Student: The target is a PTS EIIA type-4 domain-containing protein from Enterococcus: MIGIIIATHDHLAESLLKTAEAILGDQSCVETLNIEPGATGIQAKVEQVAEQVLKENDELIWLVDMFGGTPFRYASYCMMDDPRQALVTGVNLPMLLQALVNREITAKKLAQLLELEGKQTIRRI

The starting binder is a nanobody, numbered sequentially along its chain: QLQLVESGGGLVQAGGSMRLSCAASRNVGDFPVGWHRQAPGKQRELVAKIWETYPKAADSVKGRFTISRDNTKNTVYLQMNSLKVEDTAVYYCAALDLDEFPTYWGQGTQVTVSS

The predicted pose of the binder on its target:
Amino acid sequence: MIGIIIATHDHLAESLLKTAEAILGDQSCVETLNIEPGATGIQAKVEQVAEQVLKENDELIWLVDMFGGTPFRYASYCMMDDPRQALVTGVNLPMLLQALVNREITAKKLAQLLELEGKQTIRRI
Amino acid sequence: QLQLVESGGGLVQAGGSMRLSCAASRNVGDFPVGWHRQAPGKQRELVAKIWETYPKAADSVKGRFTISRDNTKNTVYLQMNSLKVEDTAVYYCAALDLDEFPTYWGQGTQVTVSS
């Protein structure tokens, strides 16, 4: 099973999870990280949460708000060439909902699915 | 381009110690750097990593292996103590560029632990 960490600037991760749980009910093995610039101890906290998730799950997927941002950088260090971990940027509510209902595949396959289908669900009218 | 060159590998008896060096062609002080290993027939695994002043060793080598960095020499070290036969592997140094996100790899150095 895949554990999920939603890591964002400020409280976006918490709001996304609350909204998803209002739709799907309470979810297990999902963590939120509020990563603020200038805070101390962020690396240790991020590593600790990743370790806890991997104790309870075989694999881990990171859903982060933006490529190159602070949450992305800390998550990338945590996953540094670890085949159990994957990362997707640009997290939004559809992406999170899709991740929560597709946890029976590998983290790498889930990341591919989220990237491909995320691009297809963004439309203009 | 960033180039990484590992050195310090070789043959060592079980219970012995060895220090690997990863020399970088440029300053990598801001890069996460890791030591990985691949034993014959096995998948490559992270052994230890360091970012800024935060080192971490994998559970399989915790207490025996220590990663450190000397930014004045653009060099990252892996001190390996209490070596076991199962530590026999090719050891690779890797650096992660967090701004452009390629991983740079060295060519590897063989460590062989004999009983």

Where do they meet?

Tutor: The structures and binding outcomes here are all predictions, with no measurements behind them. The site is mostly helical. Target F72, Y74 and Y77, with F67 and M80 from loops, offer aromatic and nonpolar surface, while target E47, E51, R73 and D81 supply charges. The nanobody uses all three CDR loops and some framework.

Student: The first step is P32E/G34S/K56R. In the binder's CDR1, P32 rests on target Y77 and M80, and G34 grazes M80. In CDR2, K56 forms salt bridges with target E47 and E51. What happens?

Tutor: It ranks worse than the start, which remains the current lead. No reliable binding arrangement emerges. A carboxylate beside Y77 and M80 may be costly, but the changes cannot be judged separately.

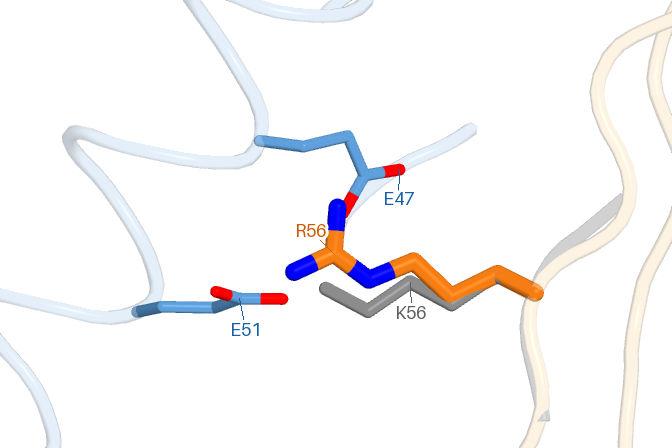
K56R overlaid on the earlier pose near target E47 and E51, with the old side chain gray, the new one orange and target residues blue. Only one of the repeated predictions is pictured each time, with dashes for its possible hydrogen bonds; the text counts only contacts that most of the models share.

Student: What about F101S? That CDR3 ring lies against target F72 and S76.

Tutor: This is expected to reduce affinity. The variant cannot be placed with confidence, but serine is probably too small and polar to replace the ring's packing.

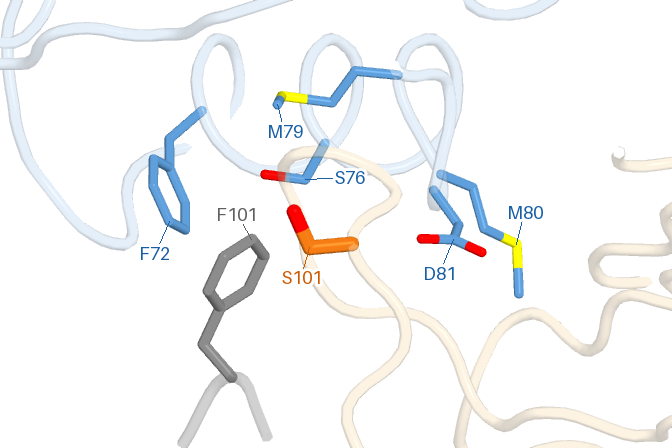
F101S overlaid on the earlier pose, near target F72, S76 and M80.

Student: Binder K49 pairs with target E47, hydrogen-bonds to the backbone of Y77 and C78, and leans on Y77 and M80. How does K49M fare?

Tutor: It ranks worse, and its position on the target is uncertain. Methionine keeps a long nonpolar chain, so the missing charged amino group is the likely problem.

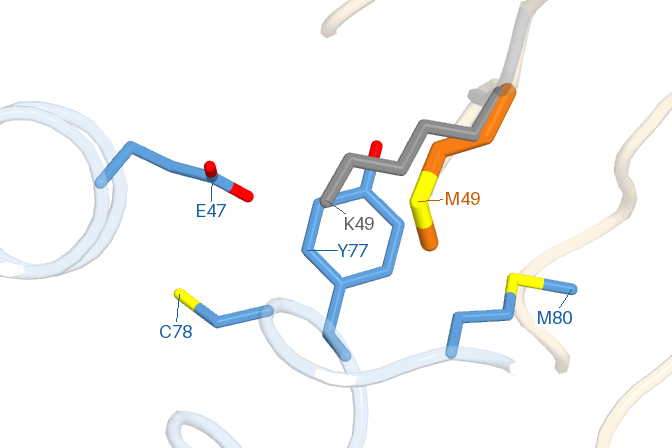
K49M overlaid on the earlier pose, near target E47, Y77, C78 and M80.

Student: And P32W, replacing the proline on target Y77 and M80?

Tutor: Reduced affinity is expected, with no dependable pose to inspect. Tryptophan may be too bulky for the space.

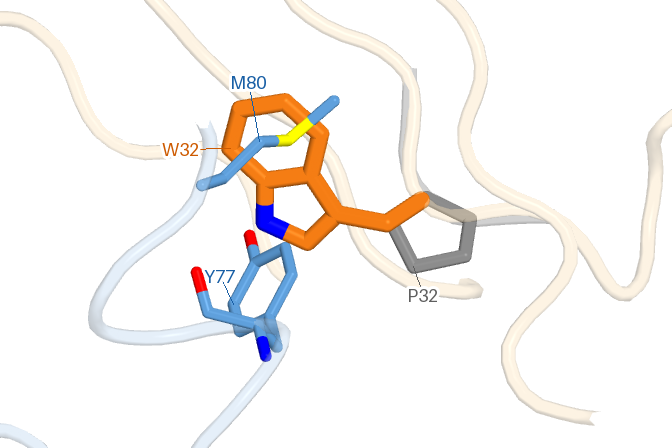
P32W overlaid on the earlier pose, beside target Y77 and M80.

Student: G34F adds a ring where the binder's glycine only brushes target M80. What does that do?

Tutor: The design ranks worse and has no clear docking arrangement. The ring might crowd its neighbours, or the backbone might need glycine's freedom.

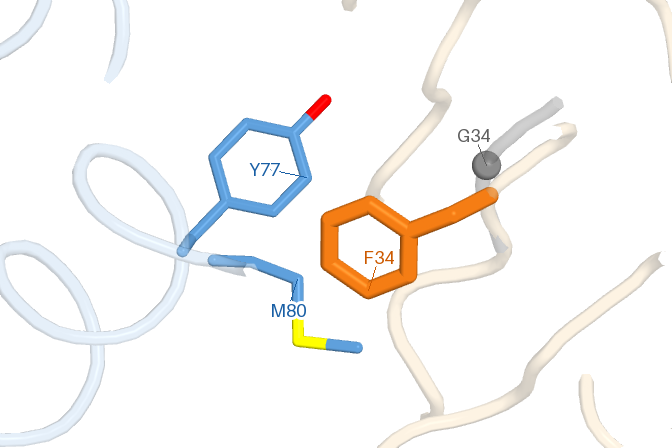
G34F with target Y77 and M80.

Student: How about F101Q, at the ring touching target F72 and S76?

Tutor: It is expected to reduce affinity, and the placement is unresolved. Glutamine is longer than serine, yet both lose to phenylalanine, suggesting that this patch prefers an aromatic face.

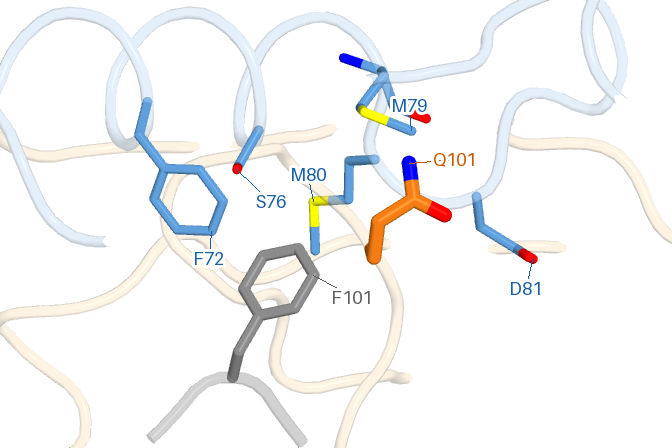
F101Q overlaid on the earlier pose, near target F72, S76 and M80.

Student: P32I also replaces the proline against target Y77 and M80. How does it compare?

Tutor: It ranks far better and becomes the current lead. I32 touches the same residues, and its branched hydrocarbon probably fits them more snugly without tryptophan's bulk. Elsewhere, binder L46 meets target D81, and binder Y54 settles against target Y74 and Y77. Salt bridges from binder R44 to target D81 and binder K49 to target E47 disappear, as does binder W51's backbone hydrogen bond to Y77. That particular K49 pairing thus seems dispensable.

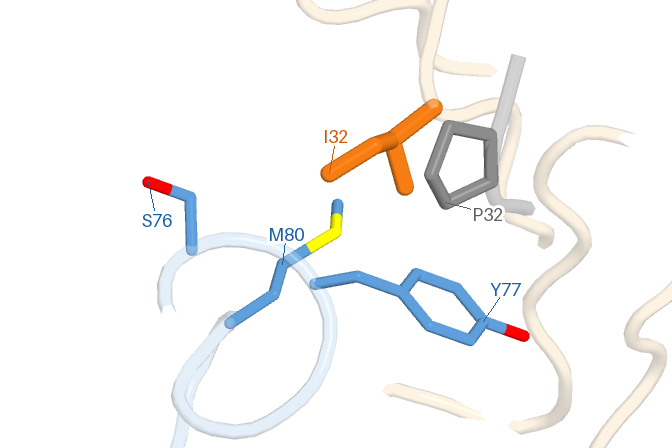
P32I with target S76, Y77 and M80.

Student: T103 in CDR3 has no lasting contact with the target. What comes of T103R?

Tutor: This change is expected to enhance affinity, and it joins P32I in the current lead. R103 forms a salt bridge with target D81, presumably because arginine brings both reach and positive charge. Binder L96 and F101 also gain contact with target M80, and binder K49 hydrogen-bonds to M80's backbone.

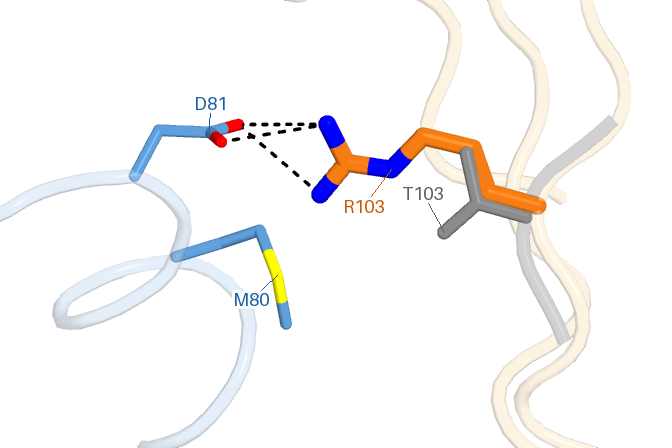
T103R with target M80 and D81.

Student: Next is E52D/D99E/F101Y. Binder E52 skims target Y74, D99 pairs with target R73, and F101 now sits on target F72 and M80.

Tutor: The ranking is about the same, so the current lead stays. D52 has no steady contact, and E99 keeps the R73 bridge. Y101 lies against target F67, F72 and S76 and hydrogen-bonds to S76, while binder K49 loses its bond to M80. Gains and losses may cancel.

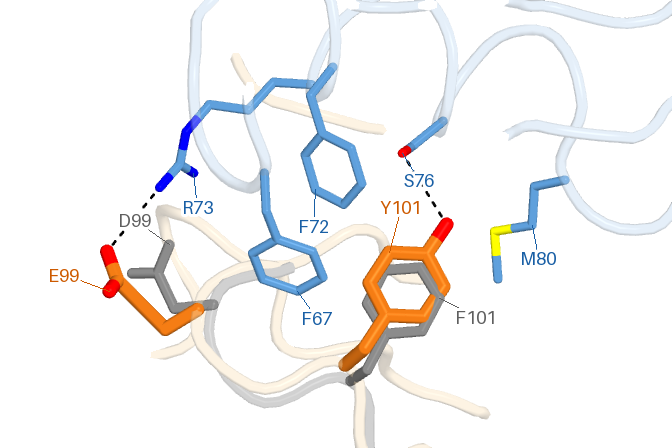
F101Y and D99E with target F67, F72, R73 and S76.

Student: What of W51L/F101Y/P102I? Binder W51 covers target R73, Y74 and Y77, F101 touches target F72 and M80, and P102 makes no regular contact.

Tutor: It ranks better, and all three changes enter the current lead. L51 keeps tryptophan's partners, Y101 rests on target F67 and F72, and I102 has no steady partner. Hydrogen bonds appear from binder D30's backbone to target R73 and from binder H36 to target D81, though some other contacts go, including binder Y54's with target Y74. The smaller leucine may let the loops settle differently, but no single change can take the credit.

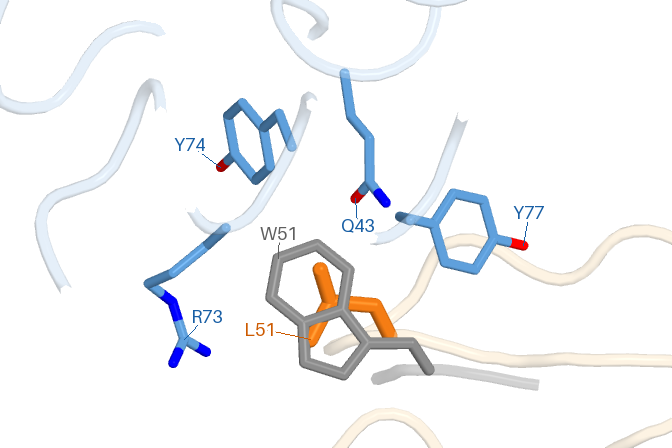
W51L with target Q43, R73, Y74 and Y77.

Student: Binder E52 now has a salt bridge to target R73 and a hydrogen bond to Y74. What does E52D do alone?

Tutor: Predicted affinity is essentially unchanged, and E52 stays. The shorter aspartate keeps the bridge without the Y74 bond, so that bond seems to add little.

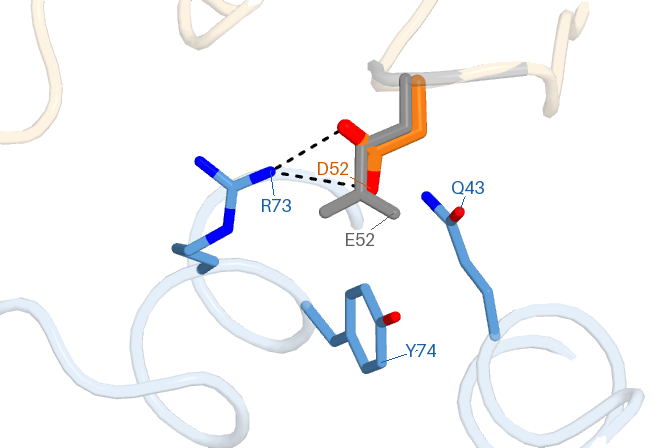
E52D with target Q43, R73 and Y74.

Student: And Y101R, where the tyrosine lies on target F67 and F72?

Tutor: That ranks worse. R101 still touches F67 but loses F72, although binder L98 picks up target S76. As with serine and glutamine, the likely cost is the missing ring against an aromatic patch.

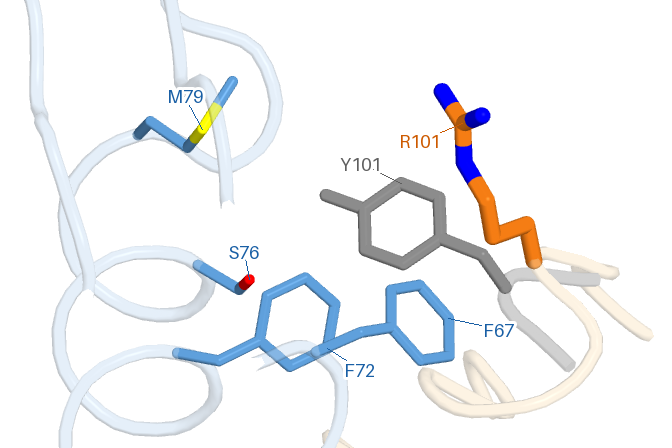
Y101R with target F67, F72, S76 and M79.

Student: Binder Y54 contacts target Q43, A44, E47 and Y77, and its backbone hydrogen-bonds to Y77. How does Y54H do?

Tutor: It comes out roughly level and is not carried forward. Histidine keeps the backbone bond and most of the packing, and now hydrogen-bonds to E47. A smaller polar ring can apparently do the same job.

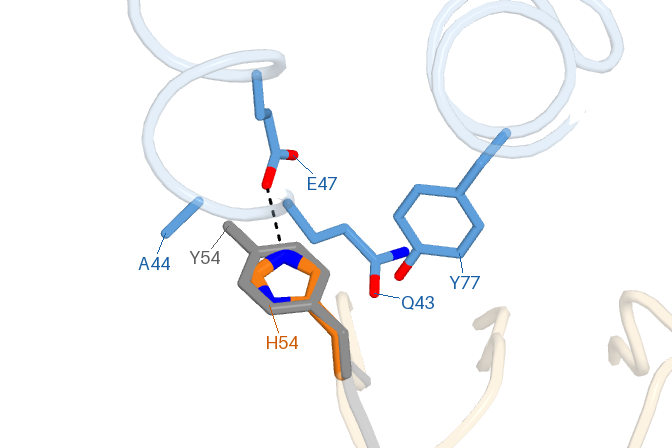
Y54H with target Q43, A44, E47 and Y77.

Student: R103W replaces the arginine paired with target D81. What is the result?

Tutor: It is expected to reduce affinity. W103 leans on target M80 and binder L46 touches D81, but the salt bridge is gone, along with binder E52's bond to target Y74. The added packing seemingly cannot make up for the charge pair.

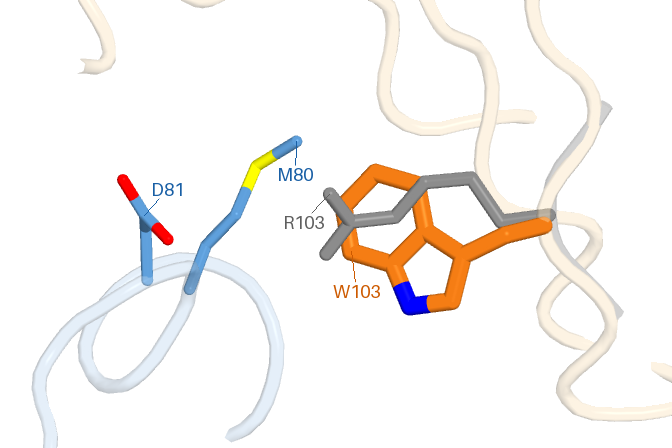
R103W with target M80 and D81.

Student: Consider I32L/Y54K/P55R. Binder I32 sits against target S76, Y77 and M80, Y54 spans target Q43, A44, E47 and Y77, and P55 hardly reaches Y77.

Tutor: This step ranks far worse. L32 loses S76. K54 bridges to E47 and still touches Q43 and Y77, but loses A44, while R55 stays marginal. The backbone hydrogen bonds from binder positions 49, 54 and 56 to Y77 all vanish, and binder L51 leaves target Y74. CDR2 may have shifted, though the blame cannot be assigned to one change.

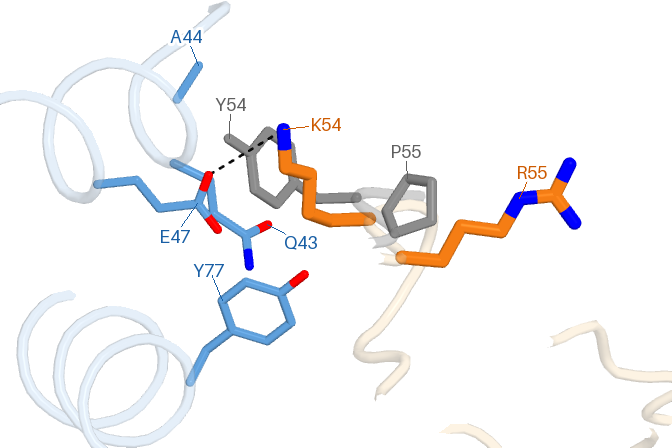
Y54K and P55R with target Q43, A44, E47 and Y77.

Student: How about E52D/A57Y/D99G? Binder E52 engages target R73 and Y74, A57 has no stable contact, and D99 by now only grazes target F67.

Tutor: The ranking hardly moves, and the current lead stands. D52 keeps the R73 bridge, Y57 finds no steady partner, and G99 remains at the fringe of F67. Elsewhere, binder K49 and R103 gain contacts with target M80, while the losses include binder K56's bridge to target E51. Positions 57 and 99 look tolerant, at least in this combination.

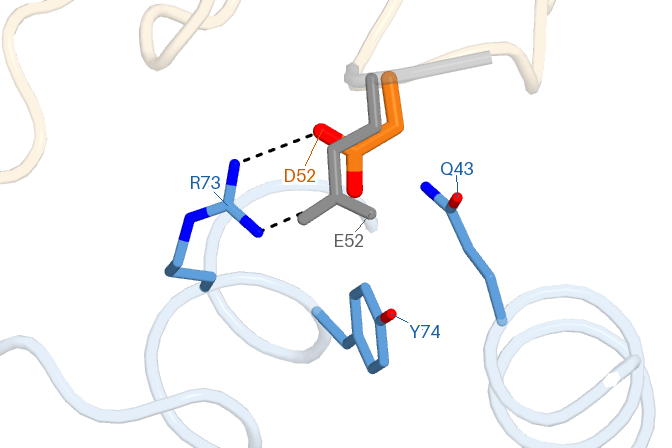
E52D beside target Q43, R73 and Y74.

Student: And P55I, at the CDR2 proline that just brushes target Y77?

Tutor: It is expected to reduce affinity greatly. I55 makes equally little contact, but binder E52 loses its bond to target Y74, binder Y54 leaves target A44, and binder L98 leaves target F72. Position 55's own contacts do not explain the drop. Proline restricts the backbone and may hold CDR2 in shape, which would also fit the step containing P55R.

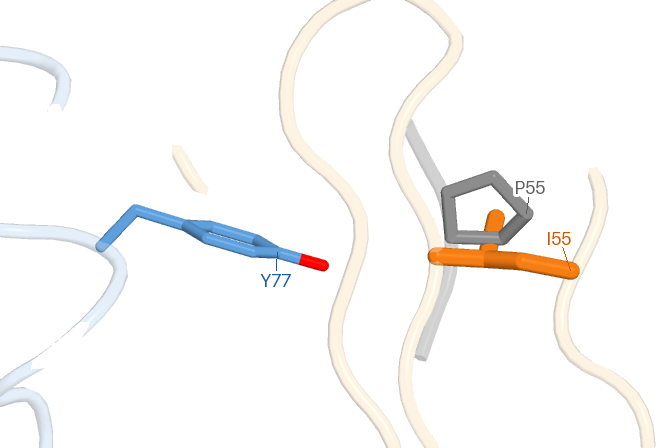
P55I with target Y77.

Student: Which design is best overall?

Tutor: The one carrying P32I/W51L/F101Y/P102I/T103R. It ranks far better than the start, and its interface is predicted with confidence. Its sequence is: QLQLVESGGGLVQAGGSMRLSCAASRNVGDFIVGWHRQAPGKQRELVAKILETYPKAADSVKGRFTISRDNTKNTVYLQMNSLKVEDTAVYYCAALDLDEYIRYWGQGTQVTVSS

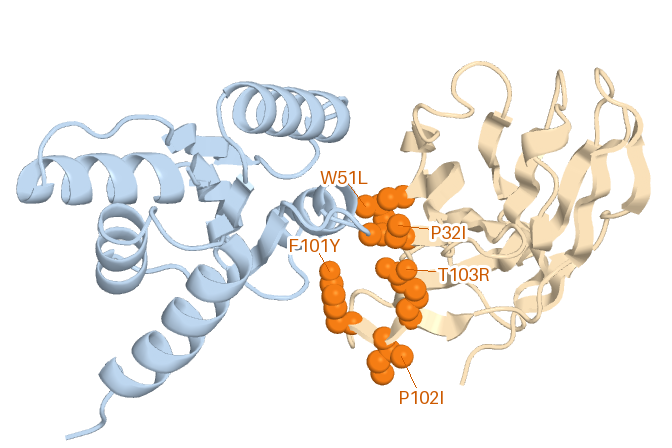
The final complex, with the target pale blue, the binder pale orange and side chains that differ from the start as orange spheres.

Student: So what does this target want from a binder?

Tutor: The predictions favor a medium-sized nonpolar side chain against target Y77 and M80, with isoleucine at binder position 32 the clearest gain. They also favor an aromatic ring at 101 against target F67 and F72, and arginine at 103 to pair with target D81.

In CDR2, they favor lysine at 49 and proline at 55, with the backbone of 49, 54 and 56 hydrogen-bonded to target Y77. Either acid serves at 52 opposite target R73, and tyrosine or histidine serves at 54. The best design also has binder L51 on target R73, Y74 and Y77 and binder K56 facing target E47 and E51, though neither position is changed alone.

They argue against large rings at binder positions 32 and 34, polar side chains without a ring at 101, trading the positive charge at 49 or 103 for nonpolar bulk, and replacing P55, however little of the target it touches.